Researcher: The target is a cyclic nucleotide-binding domain-containing protein from Sphingobacteriaceae, and the binder is a 67-residue minibinder.

Target sequence: MELVAAIQQIYALPTDELDRLVRITERIQLEKNNILIDKDKTAKYIYFLTEGICRIYYPKEQKEAVLDFCFPGDSILSLNSYIHGTPGYEIVDTLENCVLYRIPVSKLQRLYNQSLPIANWGRKLAELETLKIEQRLMQTLFKTAAERYGDLLTKEANVVQRIKLGYIASYLGVTQVTLSRIRAEIK

Starting binder: SVTVTLEVTYDAEKGDAVTRMTTDGDDGFFSPAVLRILYQLAPAVLDFKQYASEKGEDQKKIFTLTQ

A model of the two together, with the target as the first chain:
């Protein structure tokens, strides 16, 4: 996934406005097992994942409750940090070596004040993030674990080779024994 | 006011749960009022699904909320 493609799929920007946004964007690389967004810190960036896999989770008692995974093409941000400048409740970490592009929230907010096309891009980003949250809610409530596992395979056919089974089981809300049963029943 | 009822049935043989929703509202499918209720119920539903999976027994639980 290329940075320009990730930007333009949110809202098509004219070339000069696209250049303004790219100019404030930085490519970073993170090794496996690094924290990208931490629950007790304000996240100063929004991110686009172009290579690798990330996990979204929160601590629950003495365990980690997996909420979702991020794949290349996904945007990654803390809504509390983006909207209020305060820490969120979720943690995002890398499950393998990742390539990301990050945009400082402060610089992005200034562009929103200066450019209608970039402000519309920001609006579409927020609308798409809202839709992602709604879809996650619906899937968690109404899809079976087997259906959610199937959806995960559609995003990444090699998911069981790239993500620990314990994380997948946590994401589905099942035991690893139950996950083995689901895997046996899905082609 | 809108009332949402979620019936969650865990099938121990399949190791999976099915959720059925009913509502008495006129707003229809996934109105803002229904979505707010679903958001409030979601933690309890998720806790029940995880509990049922850990117990490995057939179980059913009904969640109701009115706003």
């Amino acid at each position: 996934m290329e940075l320009v493609a990730a930007i333009q799929q949110i809202y098509a920007l004219p070339t000069d406005e696209l250049d303004r946004l790219v100019r404030i964007t930085e490519r970073i690389q993170l090794e496996k097992n690094n924290i990208l967004i931490d629950k007790d810190k304000t996240a100063k960036y929004i991110y686009f994942l172009t290579e690798g896999i990330c996990r979204i989770y929160y601590p629950k008692e003495q365990k980690e409750a997996v909420l979702d995974f991020c794949f290349p093409g996904d945007s990654i941000l803390s809504l509390n940090s983006y909207i209020h400048g305060t820490p969120g409740y979720e943690i995002v970490d890398t499950l393998e070596n990742c390539v990301l592009y990050r945009i400082p929230v402060s610089k992005l907010q200034r562009l929103y004040n200066q450019s209608l096309p970039i402000a519309n891009w920001g609006r579409k980003l927020a609308e798409l993030e809202t839709l992602k949250i709604e879809q996650r809610l619906m899937q968690t409530l109404f899809k079976t674990a087997a259906e959610r596992y199937g959806d995960l395979l559609t995003k990444e056919a090699n998911v069981v080779q790239r993500i620990k089974l314990g994380y997948i089981a946590s994401y589905l809300g099942v035991t690893q024994v139950t996950l083995s049963r689901i895997r046996a029943e899905i082609k | 006011s809108v009332t949402v009822t979620l019936e969650v049935t865990y099938d121990a043989e399949k190791g999976d749960a099915v959720t059925r929703m009913t509502t008495d509202g006129d707003d229809g499918f996934f109105s803002p009022a229904v979505l707010r209720i679903l958001y409030q119920l979601a933690p309890a539903v998720l806790d029940f699904k995880q509990y049922a999976s850990e117990k490995g027994e057939d179980q059913k639980k009904i969640f109701t909320l009115t706003q």

What does the site look like?

Modeller: It centres on a largely hydrophobic helical patch, the target's L137, M138, T140, L141 and F142, with charged side chains and exposed backbone around it. The binder covers this patch with its helix, two strands and a loop. All the structures and binding changes here come from computation, and none is measured.

Researcher: Does combining the binder swaps T9V, K49R, Q50E and S53Q improve binding, or is it a liability?

Modeller: It improves predicted binding, and this variant becomes the working design. On the binder's helix, Q50 only grazes the target, whereas E50 forms salt bridges with target K60 and K63. Q53 keeps serine's hydrogen bond to the target's T175 backbone and adds packing against V174 and T175. R49 bonds to the backbone of target T140 but drops lysine's bond to L141, while strand position 9 makes no lasting contact either way. Charge pairing and longer reach plausibly help, though this variant cannot separate the swaps.

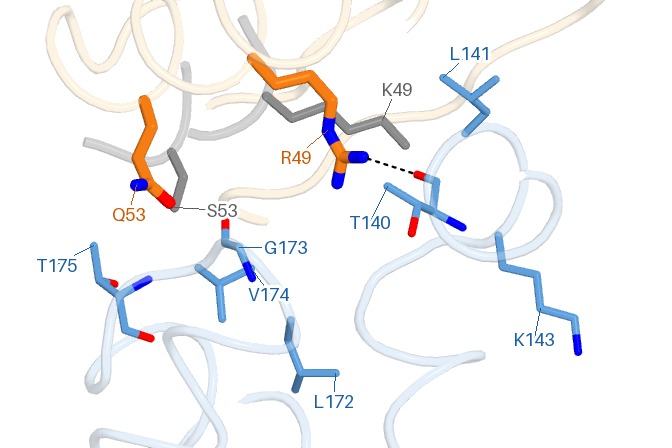
S53Q and K49R, with old side chains in gray, new ones in orange, and target residues including T140, L141, V174 and T175 in blue. Each close-up shows one of several predicted models, with close polar atoms joined by dashes; the description keeps to bonds found in a majority of the models.

Researcher: Rank M21L with E50Q against the working design. Which binds more strongly?

Modeller: The working design, by a wide predicted margin. Q50 gives up the salt bridges to target K60 and K63, while L21, on the second strand, rests against target F142 as methionine does. The lost charge is a possible cause, but branched leucine may also fit less well.

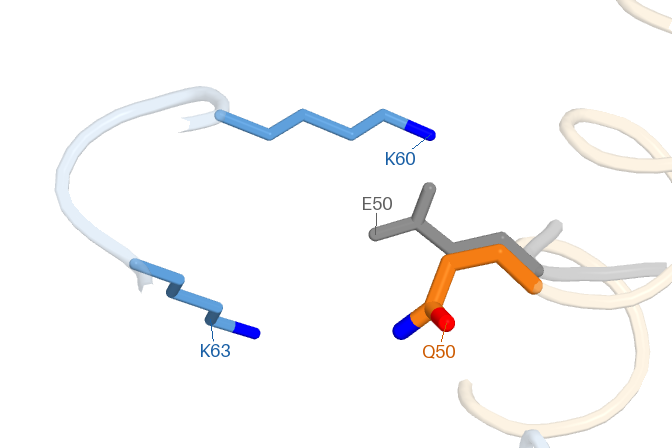
E50Q beside target K60 and K63.

Researcher: Is binding preserved in the Y39R variant?

Modeller: Preserved and improved, by prediction, so R39 is carried forward. Tyrosine at this helix position lies against target I133 and L137, whereas arginine only brushes E134 and L137. A positive charge may suit the neighbourhood of the target's acidic E134, but no salt bridge appears, so the contacts don't establish why.

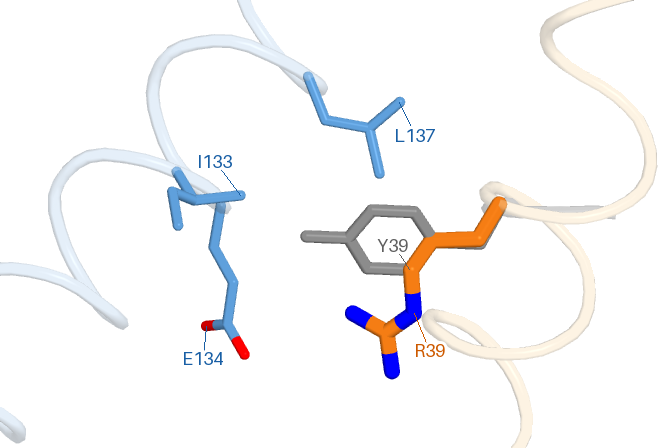
Y39R near target I133, E134 and L137.

Researcher: Would E13L with G15P hurt how this binder sticks?

Modeller: Yes, it's predicted to hurt badly. In the working design, loop residue E13 hydrogen-bonds through its backbone to target R181, and G15, on the second strand, sits lightly against target V174, T178 and R181. The variant cannot be placed reliably, so its contacts are unknown. Replacing flexible glycine with rigid proline could distort the backbone here, although leucine may contribute too.

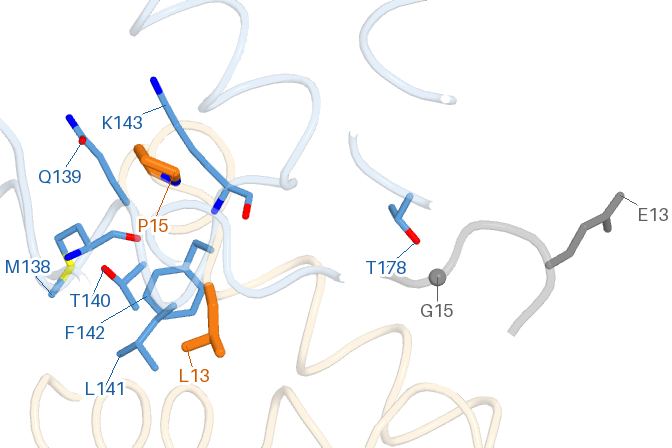
E13L and G15P, with the variant overlaid on the earlier design's pose and target M138 through K143 and T178 drawn.

Researcher: Is L46V an improvement or a liability?

Modeller: Neither; it's predicted to be neutral, and leucine stays. L46, on the helix, packs against target T140, while the shorter valine just skims T140 and K60. Binder R49 loses its bond to target T140 and binder E50 its bridge to target K63, but binder L35 gains contact with target E134. The interface seems able to absorb this small rearrangement.

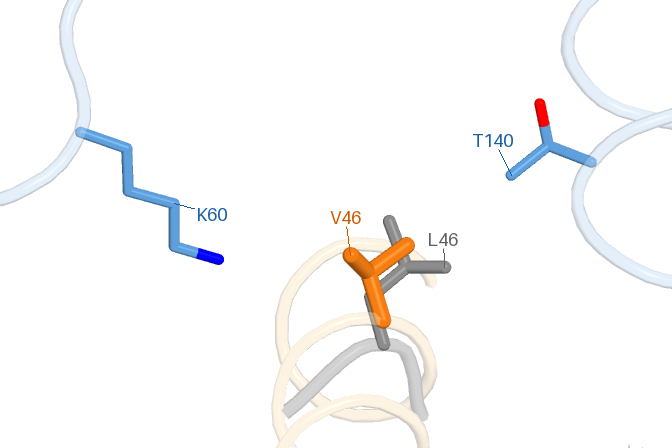
L46V with target K60 and T140.

Researcher: Which binds more strongly, the working design or a variant with F29Y and Q53N?

Modeller: The working design is predicted to be stronger. Asparagine is one carbon shorter than glutamine, and N53 only grazes target G173 and V174, losing the packing and the bond to T175's backbone. Binder E13 also loses its bond to target R181, and binder R49 shifts its bond from target T140 to K143. Loop position 29 has no stable contact with either ring, which makes the shorter reach at 53 the likelier cause.

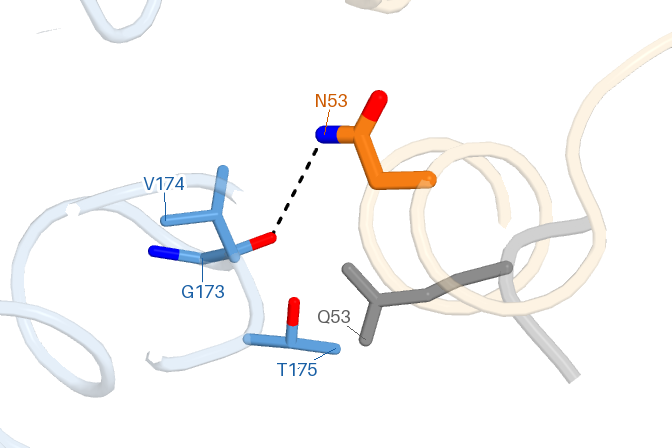
Q53N beside target G173, V174 and T175.

Researcher: Is binding preserved with D16V and L38M?

Modeller: No, predicted binding falls sharply. D16, on the second strand, touches target A145 and hydrogen-bonds to its backbone, while helix residue L38 sits against target M138, L141 and F142. No trustworthy bound arrangement emerges for the variant. Valine's side chain cannot hydrogen-bond, and methionine reshapes a central contact, so either or both could be responsible.

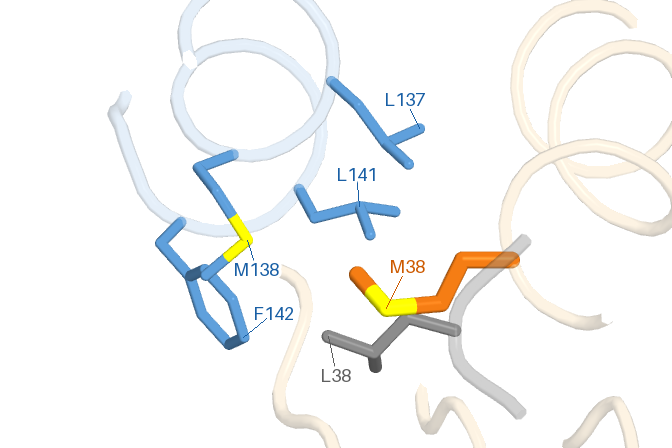
L38M with target L137, M138, L141 and F142.

Researcher: Would F30I with Q40I hurt the binder's hold?

Modeller: No, it's expected to help, actually, and both swaps join the working design. In the loop, F30 has no consistent contact at this stage, whereas I30 packs against target M138. Binder L38 gives up that methionine, and binder L35 gains contact with target E134. Helix position 40 makes no steady contact before or after. Isoleucine may fit M138 better than the ring does, but an indirect effect of I40 remains possible.

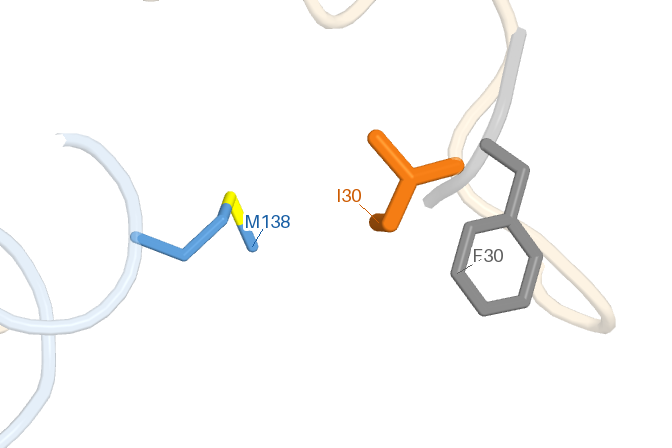
F30I next to target M138.

Researcher: Does Q53S improve binding, or is it a liability?

Modeller: It's a predicted liability, so Q53 stays. Returning to serine removes the packing on target V174 and T175 and the bond to T175's backbone. Other contacts shift too: binder E50 loses its bridge to target K60, while binder G15 gains a backbone bond to target R181. This lone swap supports the idea that glutamine's length lets it reach the target's loop.

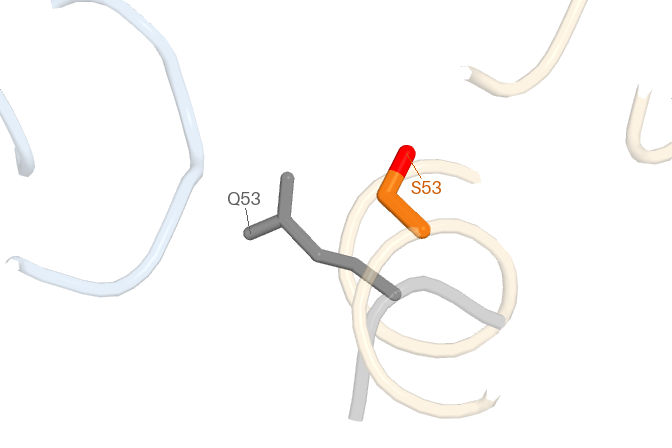
Q53S, with the old binder overlaid on the new pose and no target residue near enough to draw.

Researcher: How does a variant with L35F, R39Y, V45A and E50D rank against the working design?

Modeller: The working design binds more strongly in the prediction. All four swaps lie on the helix. F35 adds target L137 to leucine's contact with E134, and Y39, like arginine, only brushes L137. A45 loses valine's contact with target L141, as does binder L38, although binder L46 picks it up. The shorter D50 reaches target K60 but no longer K63. Altered cover of L141, the lost bridge and undoing Y39R could each contribute.

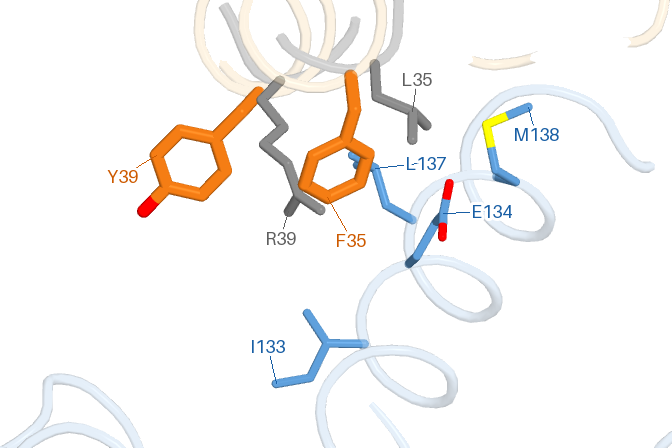
L35F and R39Y with target I133, E134, L137 and M138.

Researcher: Is binding preserved in the R39L variant?

Modeller: No, it's predicted to be greatly reduced. Yet leucine packs against target L137, which arginine hardly touches, and binder L38 regains target M138, so the contacts don't explain the drop. Since arginine outperforms both tyrosine and leucine in single swaps, charge or polarity probably matters more here than hydrophobic contact.

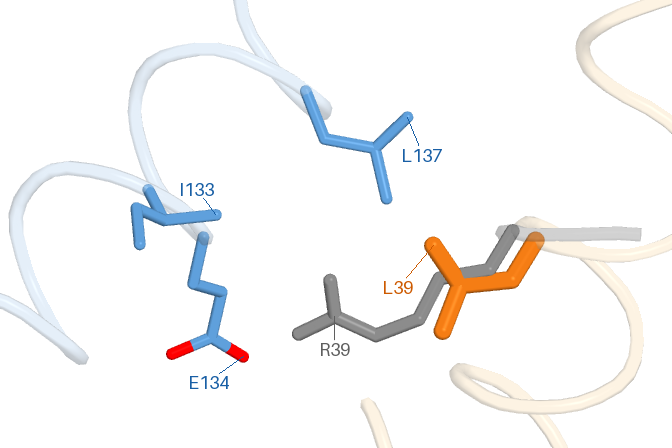
R39L near target I133, E134 and L137.

Researcher: Would L38W, A42Y, L46S and E50Q together hurt binding?

Modeller: Yes, severely, according to the prediction. These helix positions normally meet the target closely: L38 at L141 and F142, A42 at L141, L46 at T140, and E50 at the two lysines. The variant's placement is too uncertain to assign contacts. Two bulky rings may crowd target L141 while the other swaps remove packing and charge, but no single swap can be blamed.

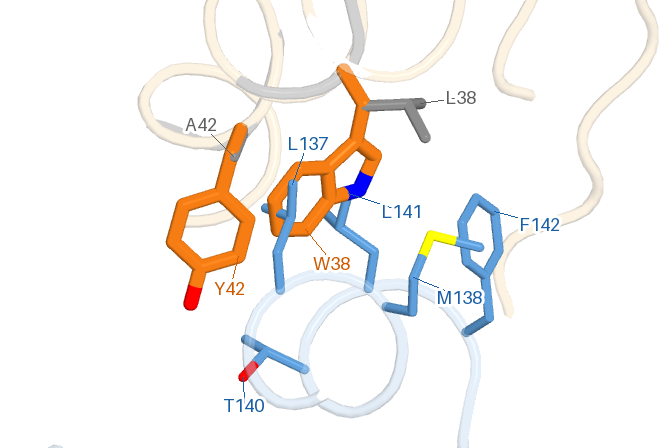
L38W and A42Y, with the variant overlaid on the earlier design's pose beside target L137, M138, T140, L141 and F142.

Researcher: Do E13K, T19V, D24E and F29E improve binding, or are they a liability?

Modeller: Neither; the modelled effect is neutral, and they aren't kept. K13 retains the bond to target R181, which makes sense for a bond made through the binder's backbone. On the second strand, V19 loses threonine's bond to the target's L141 backbone but packs against both L141 and F142, perhaps an even trade. Loop positions 24 and 29 still make no stable contact.

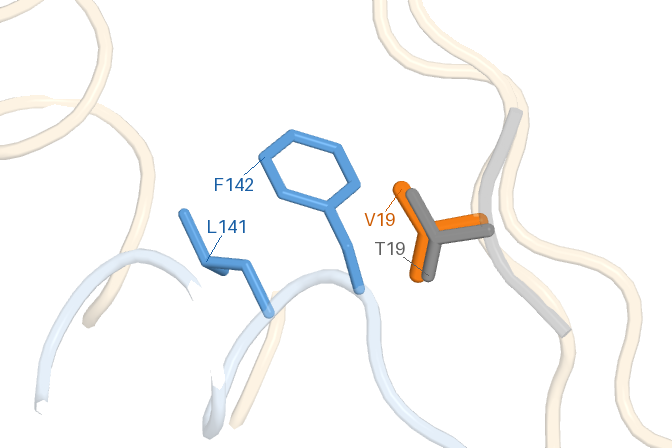
T19V with target L141 and F142.

Researcher: Rank V18T, I30V, A42L and E50H together against the working design. Which is stronger?

Modeller: Neither; their predicted binding looks equivalent, so the working design stands. Strand position 18 still grazes target T144, and V30 keeps the contact with target M138. L42 extends alanine's contact with target L141 to L137. H50 loses both salt bridges, and binder L46 leaves target T140. The extra packing may offset those losses, and the bridges appear dispensable in this combination.

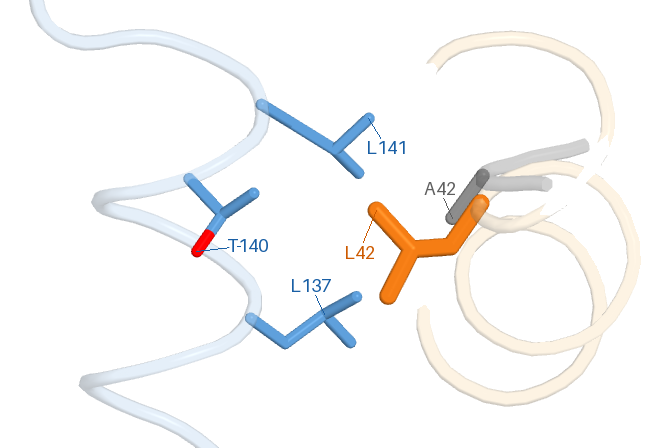
A42L with target L137, T140 and L141.

Researcher: Is binding preserved with E13K, D16S, L46F and E50Y?

Modeller: No, computed binding is reduced. K13 again keeps its backbone bond, but S16 loses aspartate's hold on target A145 and only skims V174. F46 covers target L141 as well as T140, and Y50 trades the salt bridges for packing and a hydrogen bond with target K63. Binder R49 gains contacts with target L141, and binder E54 a bridge to target K63. The losses at 16 and 50 may outweigh these gains.

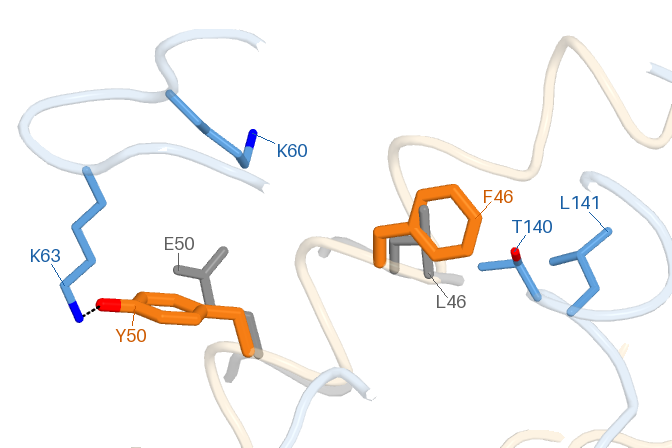
E50Y and L46F with target K60, K63, T140 and L141.

Researcher: Which design is best overall?

Modeller: The one carrying T9V, F30I, Y39R, Q40I, K49R, Q50E and S53Q. It is predicted to bind far better than the starting binder, with a confidently modelled interface.

Final binder: SVTVTLEVVYDAEKGDAVTRMTTDGDDGFISPAVLRILRILAPAVLDFREYAQEKGEDQKKIFTLTQ

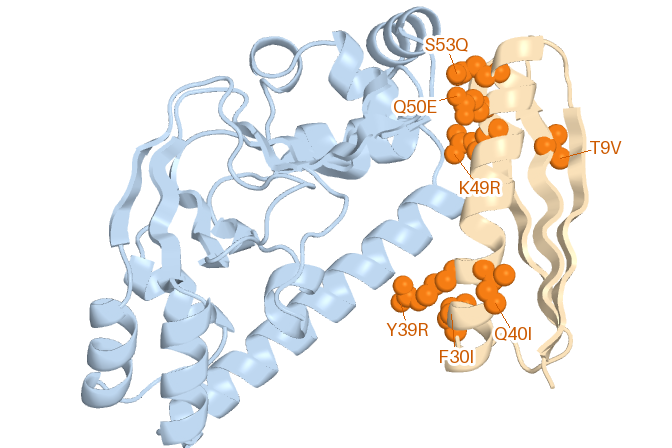
The whole final complex, with the target pale blue, the binder pale orange, and side chains that differ from the start as orange spheres.

Researcher: What does this target want from a binder?

Modeller: The predictions favor hydrophobic cover of its helical patch: binder L6, M21 and L38 on target F142, binder L38, A42 and V45 on target L141, and an aliphatic residue at 30 on target M138. Valine at 46 is tolerated, as are valine at 19 or 30 and leucine at 42 in the combinations tried.

Around that patch, they favor polar side chains with reach. Single swaps support the binder's Q53 over serine and R39 over tyrosine or leucine. Glutamate at 50 suits target K60 and K63, and aspartate at 16 suits the backbone of target A145, though that evidence comes from combined swaps.

They argue against shortening binder residue 53 or making 39 hydrophobic and, less certainly, against proline at 15 or bulky rings at 38 and 42. Added contact alone does not reliably improve predicted binding.